Engineer: The target is a bacterial macro domain-containing protein: MSENEVITSRLHAVQVEVALVLGDLTVEVVDAIVNAANNHLAHGGGVAGAICRRGGPSIQRESYTRAPVPVGEATWTSAGDLNAKYVIHAVGPRWGEGDEDEKLANAVQSSLDIANRPDLEIKTVSMPAISTGIFGFPLKRAAEVILSAIHDWLNSHPDTQLKIIRLCLFDRQTLNTFDSLLDDCFGD

The starting binder is a nanobody, numbered sequentially along its chain: QVQLVESGGGLVQAGGSLRLSCAASGSISGIDEMGWYRQAPGKERELVAAIEIGNGFTYYADSVKGRFTISRDNAKNTVYLQMNSLKPEDTAVYYCAASDGYKQLLYWGQGTQVTVSS

Here is the predicted structure of the unmutated complex.
């Protein structure tokens, strides 16, 4: 059974909840799950591999029809056997390639642009800490960029249909890092 | 608990070759990607090459494309970095990294020194 737990949440001024969730992204019950993808959409490892293992082979097959996707951009596929309607494949940077903060912010915001499409009818989205696995983005810096990108995106989309943006983080250390920065970005 | 042990570093003349090895042990069932970082003095650590265990997809930093090859031996839970046409600019401590992608955890080895003399 899903054991995912909301640890902390804040309500942004545009009435969208931003929640920090301790748990497994692949068992989230949301309209869309965001994948931490590479630009070839080859989902063999990391969170991408876990998504395909849980969701089944259709996710990888559909992804190949949409590849390549540039760093900083996103696309979407069906979600197979996941408890979501869609997977949004966001392509974050690898640490060391240059312009990593901008590229990571763009990947976050590109995924929210897709989630905000009226025709997809997405109200709830769950996102991992993009680029912090083998891509090597330093965790605290990634958390700053991701949270700021979400905050800025919400400010520029006051009419968004989104209700909840979940940051689903598997381990306590990662969650504590995001939690320590949450009030800086979303403080009352 | 995942432990990564690097070997194969050393001193080599420019134009030469080295092969790095990284053996993974411990609770490795969740490891689905491995790679190599390097850190030169005064510089930030950078990703050099990576390989996805399940599908064999590889990544190379632009600075090493065509000269370095990452590979794996699944039976030994070991990844290799074949480094050819080495340049003084490749001098760094090379770290093995392994990702448990399910948990978004990254494990590090202790590092091995590679020194390329002119």
């Amino acid at each position: 059974m899903s054991e995912n737990e909301v640890i902390t949440s804040r309500l942004h001024a545009v009435q969208v909840e931003v929640a920090l969730v301790l748990g497994d992204l692949t068992v989230e019950v949301v309209d869309a799950i965001v994948n931490a993808a590479n630009n070839h959409l080859a989902h063999g490892g990391g969170v991408a591999g876990a998504i395909c293992r849980r969701g089944g082979p259709s996710i990888q097959r559909e992804s190949y029809t949409r590849a390549p996707v540039p760093v900083g951009e996103a696309t979407w596929t069906s979600a197979g056997d996941l408890n979501a309607k869609y997977v949004i494949h966001a392509v974050g940077p690898r640490w060391g390639e240059g312009d990593e903060d901008e590229k990571l912010a763009n990947a976050v915001q590109s995924s929210l642009d897709i989630a905000n499409r009226p025709d997809l009818e997405i109200k709830t989205v769950s996102m991992p800490a993009i680029s912090t696995g083998i891509f090597g983005f330093p965790l605290k810096r990634a958390a700053e960029v991701i949270l700021s990108a979400i905050h800025d995106w919400l400010n520029s989309h006051p009419d968004t249909q989104l209700k909840i943006i979940r940051l689903c983080l598997f381990d306590r250390q990662t969650l504590n890092t995001f939690d320590s920065l949450l009030d800086d970005c979303f403080g009352d | 608990q995942v432990q990564l042990v690097e070997s194969g570093g050393g001193l080599v003349q420019a134009g030469g070759s080295l092969r790095l090895s990284c053996a993974a042990s411990g609770s490795i069932s969740g490891i689905d990607e491995m790679g190599w970082y390097r850190q030169a003095p005064g510089k930030e650590r950078e990703l050099v090459a990576a390989i996805e265990i399940g599908n064999g997809f590889t990544y190379y930093a632009d600075s090493v494309k065509g000269r370095f090859t990452i590979s794996r031996d699944n039976a030994k839970n070991t990844v290799y970095l074949q480094m050819n046409s080495l340049k003084p600019e490749d001098t760094a401590v090379y770290y093995c990294a392994a990702s448990d992608g399910y948990k978004q955890l990254l494990y590090w080895g202790q590092g091995t020194q590679v020194t390329v003399s002119s």

Where does it sit?

Analyst: Every structure and binding effect here is computed; none is measured. The site is mostly target loops: a glycine-rich run from Gly44 to Gly46, a stretch around Ile134, and another carrying Phe170 and Asp171, with Val47 and Ala50 on a helix. The binder's CDR1 meets the glycines and Ile134, its CDR2 reaches Asn38, His40 and Arg94, and its CDR3 stretches from Ala50 to Phe170. Each round mutates the parent, the best design so far.

Engineer: Which direction does affinity move with A98W and G101V?

Analyst: Downward, in the prediction. Both are in CDR3, where Ala98 has no steady contact and Gly101 grazes target Gly46 and Val47. No reliable pose emerges, so crowding by the larger side chains is only a guess.

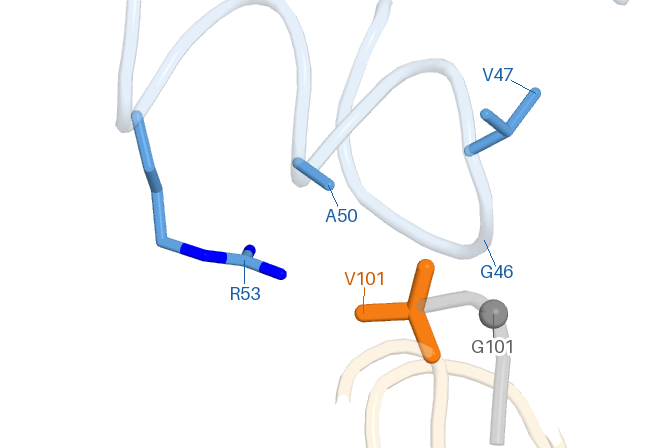
G101V near target Gly46 and Val47, with the old side chain gray, the new one orange and target residues blue. Here and below, any dashes link polar atoms that lie close in one sampled model; some don't hold up in repeat predictions, and the text doesn't count them.

Engineer: Would G101S, Y102W and L105W strengthen the grip?

Analyst: No, the predicted grip is far weaker. The parent's Tyr102 rests on target Ala50, and its Leu105 on Asp171. Two tryptophans may overfill this stretch, but the variant cannot be placed with confidence.

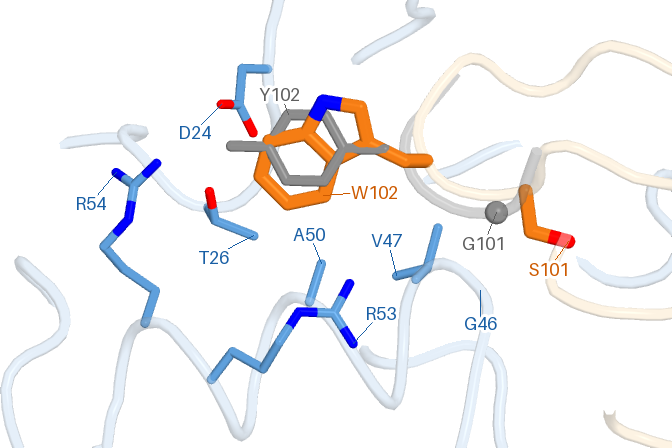
Y102W and G101S near target Val47, Ala50 and Arg53.

Engineer: What change is expected for G35F, Y102F and K103P?

Analyst: A large predicted decrease, with no dependable pose. Phenylalanine adds bulk where CDR1's Gly35 brushes target Ile134, and position 102 loses its hydroxyl. Proline replaces a lysine lying against target Phe170 and could distort CDR3.

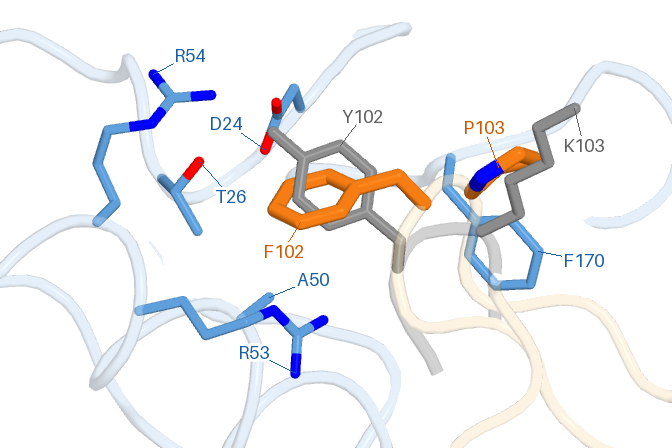
Y102F and K103P near target Ala50 and Phe170.

Engineer: Is the effect of N55G with K103F positive, negative or null?

Analyst: Negative, as modelled. CDR2's Asn55 only skims target Ala42, His43 and Gly44. A ring at 103 could in principle stack on target Phe170, but the pose is too uncertain to tell.

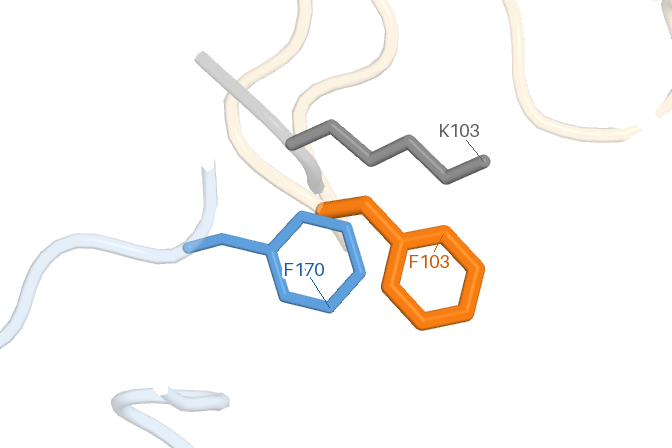
K103F beside target Phe170.

Engineer: Which way do D32Q, Y59E and Y102D move affinity?

Analyst: Steeply downward, by prediction. Binder Asp32 hydrogen-bonds to the target's Gly46 backbone and forms a salt bridge with Arg53, while binder Tyr59 lies against Arg94. Trading two packing rings for acids may be costly, though no trustworthy pose shows it.

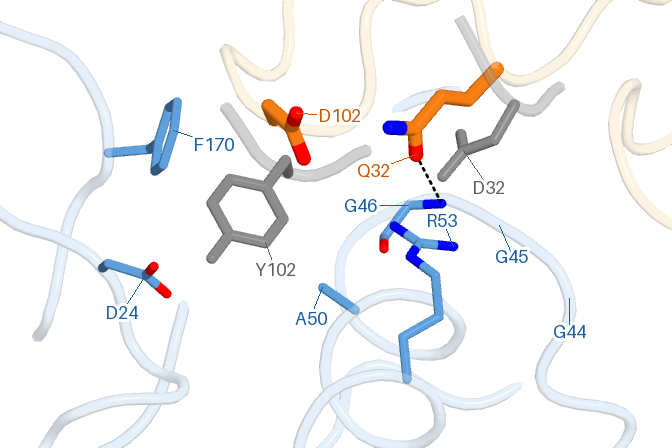
Y102D and D32Q near target Gly46, Ala50 and Arg53.

Engineer: Would G35A and I53L tighten binding?

Analyst: Yes, predicted binding strengthens, and this becomes the parent. Alanine's methyl turns a glancing touch on target Ile134 into hydrophobic packing, although binder Leu105 leaves target Asp171. Position 53 has no steady contact either way, so Ala35 is the likelier contributor, but it is not isolated.

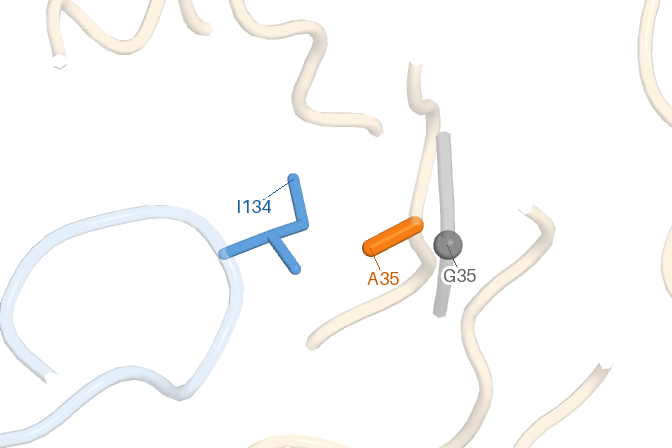
G35A beside target Ile134.

Engineer: What is expected from G54A with Q104D?

Analyst: A large drop in predicted affinity, and no reliable pose. Binder Gly54 makes no steady contact, while Gln104 leans on target Val47. A charged aspartate may suit that nonpolar neighbour poorly.

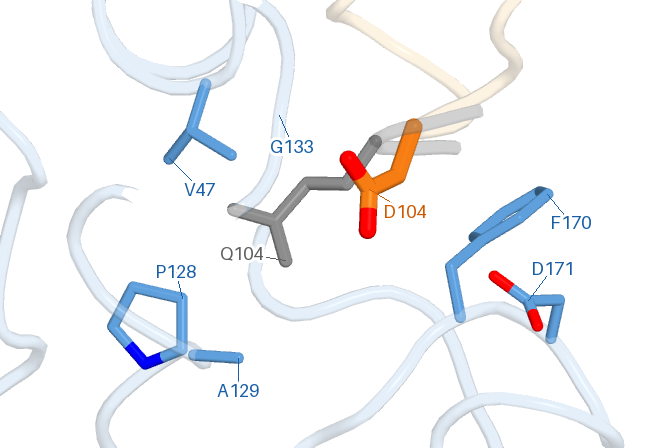
Q104D near target Val47, Phe170 and Asp171.

Engineer: Are Y59D and L106R positive, negative or null together?

Analyst: Strongly negative, computationally. Asp59 gains a salt bridge with target Arg94, but Arg106 gives up leucine's packing on target Ile134 and merely grazes that loop. Framework Tyr37 also stops packing on target Gly136. The lost packing seems to outweigh the new charge pair.

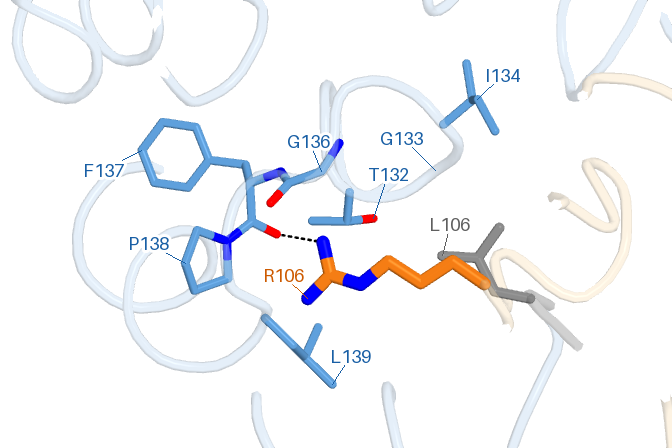
L106R near target Thr132, Gly133, Ile134 and Gly136.

Engineer: Where does affinity go with E33V, A35Y and E52I?

Analyst: Far downward in the model, with no convincing pose. Binder Glu33 and Ala35 both press on target Ile134, where tyrosine may not fit. Isoleucine's side chain also cannot replace Glu52's hydrogen bonds to target Asn38 and the Gly44 backbone.

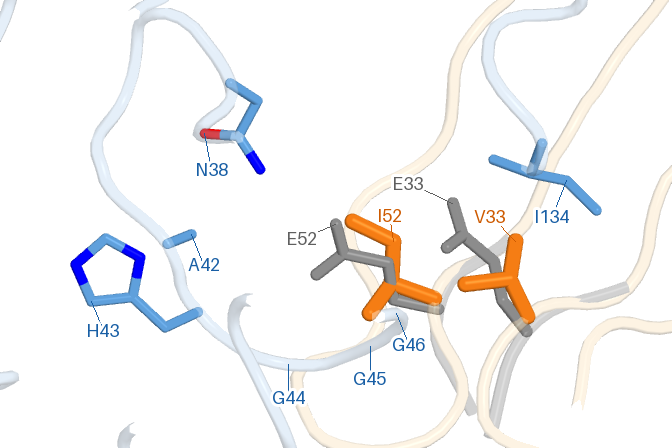
E52I and E33V, laid onto the parent's pose, near target Asn38, Gly44 and Ile134.

Engineer: Would D32I and F57A strengthen the hold?

Analyst: No, it is predicted to weaken greatly. Isoleucine lacks Asp32's polar group, and alanine removes the CDR2 ring covering target Asn38 and His40. Either loss could matter, and the pose is unresolved.

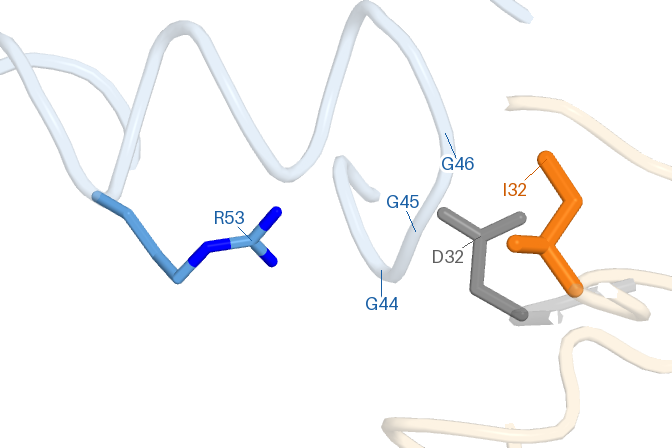
D32I near target Gly45, Gly46 and Arg53.

Engineer: What change is expected with F57V, Y59V and L105F?

Analyst: A large computed decrease, again without a firm pose. Short valines probably cannot cover target Asn38, His40 and Arg94 as the rings do. The parent's Leu105 has no steady contact to lose.

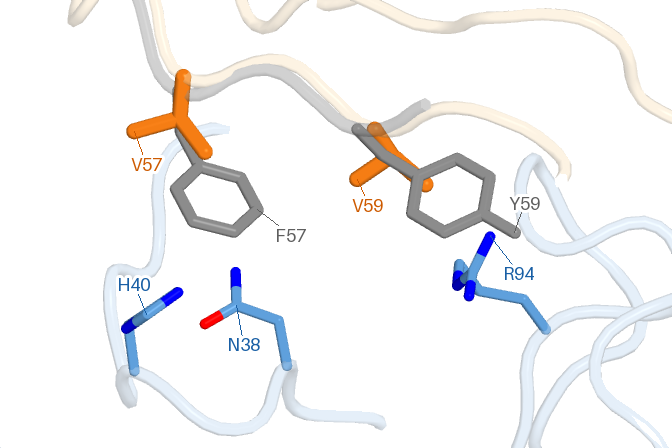
F57V and Y59V near target Asn38, His40 and Arg94.

Engineer: Is the effect of G30S, F57L and S99A positive, negative or null?

Analyst: Heavily negative, by prediction. Leu57 keeps target His40 but loses Asn38. Ala99 packs on target Ile134, which serine only brushed, and position 30 still makes no steady contact. The missing ring is a suspect, though such modest contact changes hardly explain so large a fall.

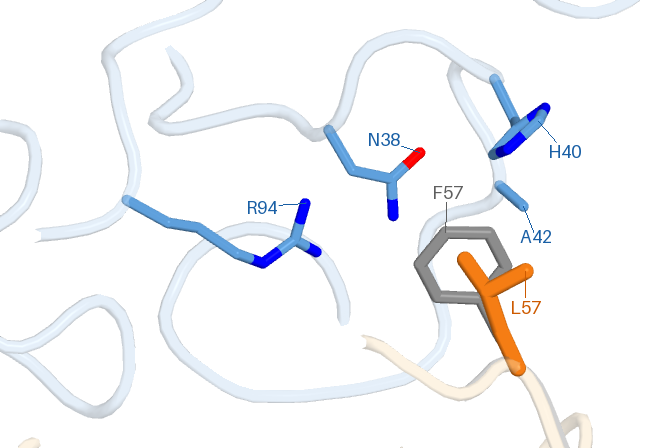
F57L near target Asn38, His40 and Ala42.

Engineer: Which direction do A35G and N55S take affinity?

Analyst: Sharply downward, as computed. Glycine removes the methyl against target Ile134, and serine shortens a side chain that barely reaches the target. That fits a role for Ala35, but no reliable pose confirms it.

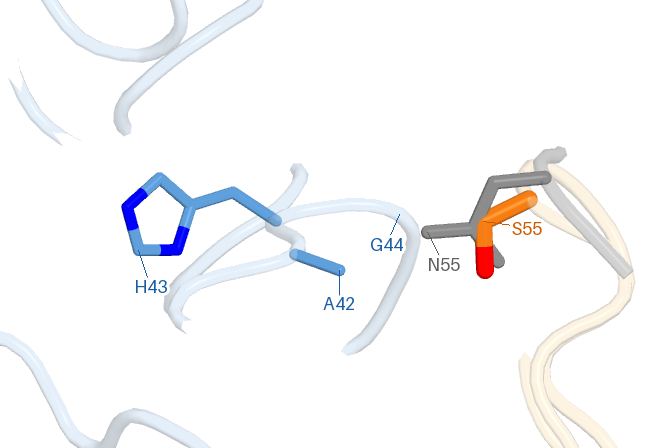
N55S near target Ala42, His43 and Gly44.

Engineer: Would D32N, A35G and K103Y improve the grip?

Analyst: No, the modelled grip weakens. Asn32 keeps the hydrogen bond to target Gly46 but loses the Arg53 salt bridge, and Tyr103 packs on target Phe170 as lysine does. Gly35 again only brushes target Ile134, and binder Phe57 slips off target Asn38, so thinner packing may contribute.

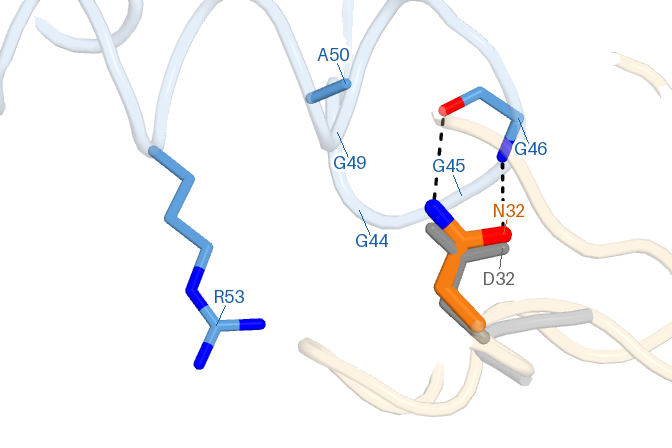
D32N near target Gly45, Gly46 and Arg53.

Engineer: What is the expected change for N55Q and S99G?

Analyst: A predicted decrease. The longer Gln55 hydrogen-bonds to target Gln60 and Tyr64, but binder Glu52 loses its bond to target Asn38. Gly99, like serine, just skims target Ile134. The new bonds apparently fail to compensate.

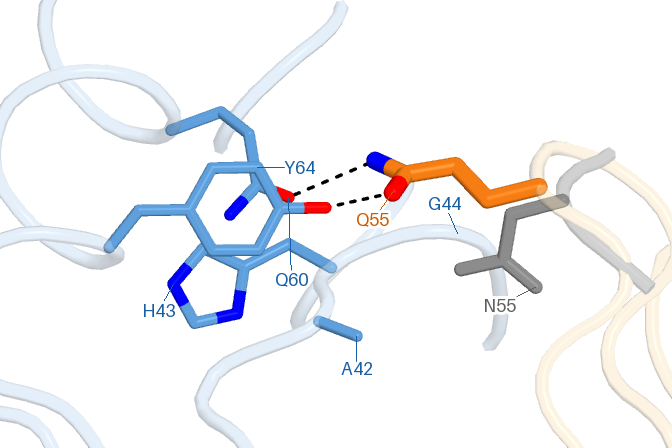
N55Q near target Gly44, Gln60 and Tyr64.

Engineer: Are D32N, E52Q and N55D positive, negative or null?

Analyst: Positive in the prediction, making this the parent. Asn32 keeps the bond to target Gly46 without the salt bridge. Gln52 trades target Asn38 for the Ala42 backbone and stays bonded to Gly44, which Asp55 now hydrogen-bonds to as well. Binder Glu33 gains a bond to the target's Gly46 backbone, and Ser99 settles on Ile134. Amides both donate and accept hydrogen bonds, which plausibly suits this exposed backbone, though no single mutation can be credited.

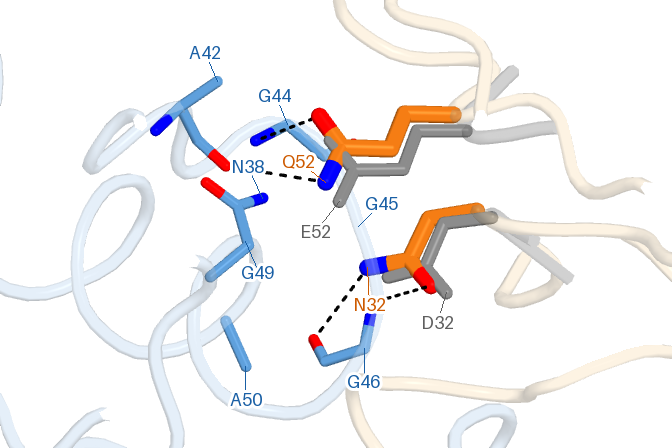
E52Q and D32N near target Ala42, Gly44, Gly45 and Gly46.

Engineer: Which way does affinity move with D55N and Y102L?

Analyst: Upward, as predicted, and both are kept. Asn55 gives up the bond to target Gly44. Where Tyr102 lies on target Ala50 and Arg53, leucine nestles among Asp24, Ala50 and Phe170. Binder Gly101 gains a backbone-to-backbone bond with target Val47, and Gln104 shifts from Phe170 to Ala129 and Thr174. The compact leucine may let CDR3 seat more closely, though its effect is not isolated.

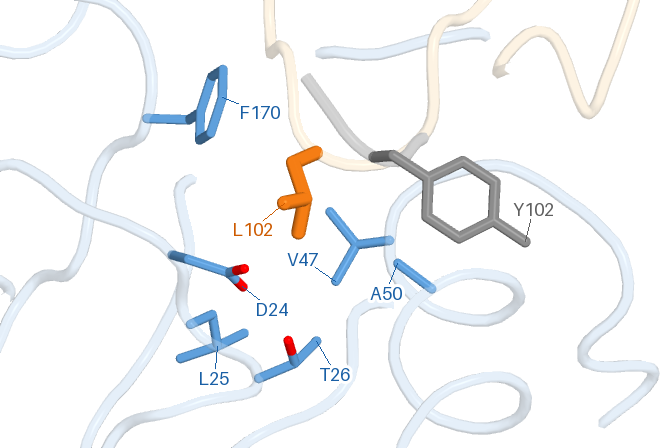
Y102L, with the old binder laid onto the new pose, near target Asp24, Ala50 and Phe170.

Engineer: Which design is best overall?

Analyst: That last one, which has a confidently modelled interface and far better predicted binding than the start. It carries D32N, G35A, E52Q, I53L and Y102L: QVQLVESGGGLVQAGGSLRLSCAASGSISGINEMAWYRQAPGKERELVAAIQLGNGFTYYADSVKGRFTISRDNAKNTVYLQMNSLKPEDTAVYYCAASDGLKQLLYWGQGTQVTVSS

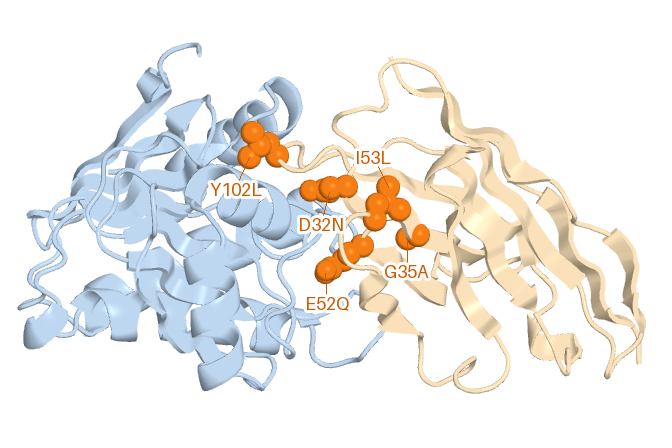
The final complex, target pale blue and binder pale orange, with side chains that differ from the start as orange spheres.

Engineer: So what does this target want from a binder?

Analyst: The predictions favor close packing around target Ile134, from a small alanine at binder position 35 and leucine at 106, helped by Glu33, Ser99 and framework Leu47. Along the target's glycine-rich loop they favor backbone hydrogen bonds from Asn32, Glu33 and Gln52, and the Arg53 salt bridge appears dispensable. They favor rings at 57 and 59, against target His40 and Arg94. In CDR3 they favor glycine at 101, leucine at 102 between target Ala50 and Phe170, and Lys103 and Gln104 near Asp171.

They disfavor bulky rings at 35, smaller side chains at 57 and 59, extra bulk in CDR3, and new charges where the parent packs. Since every round combines mutations, each preference remains an inference.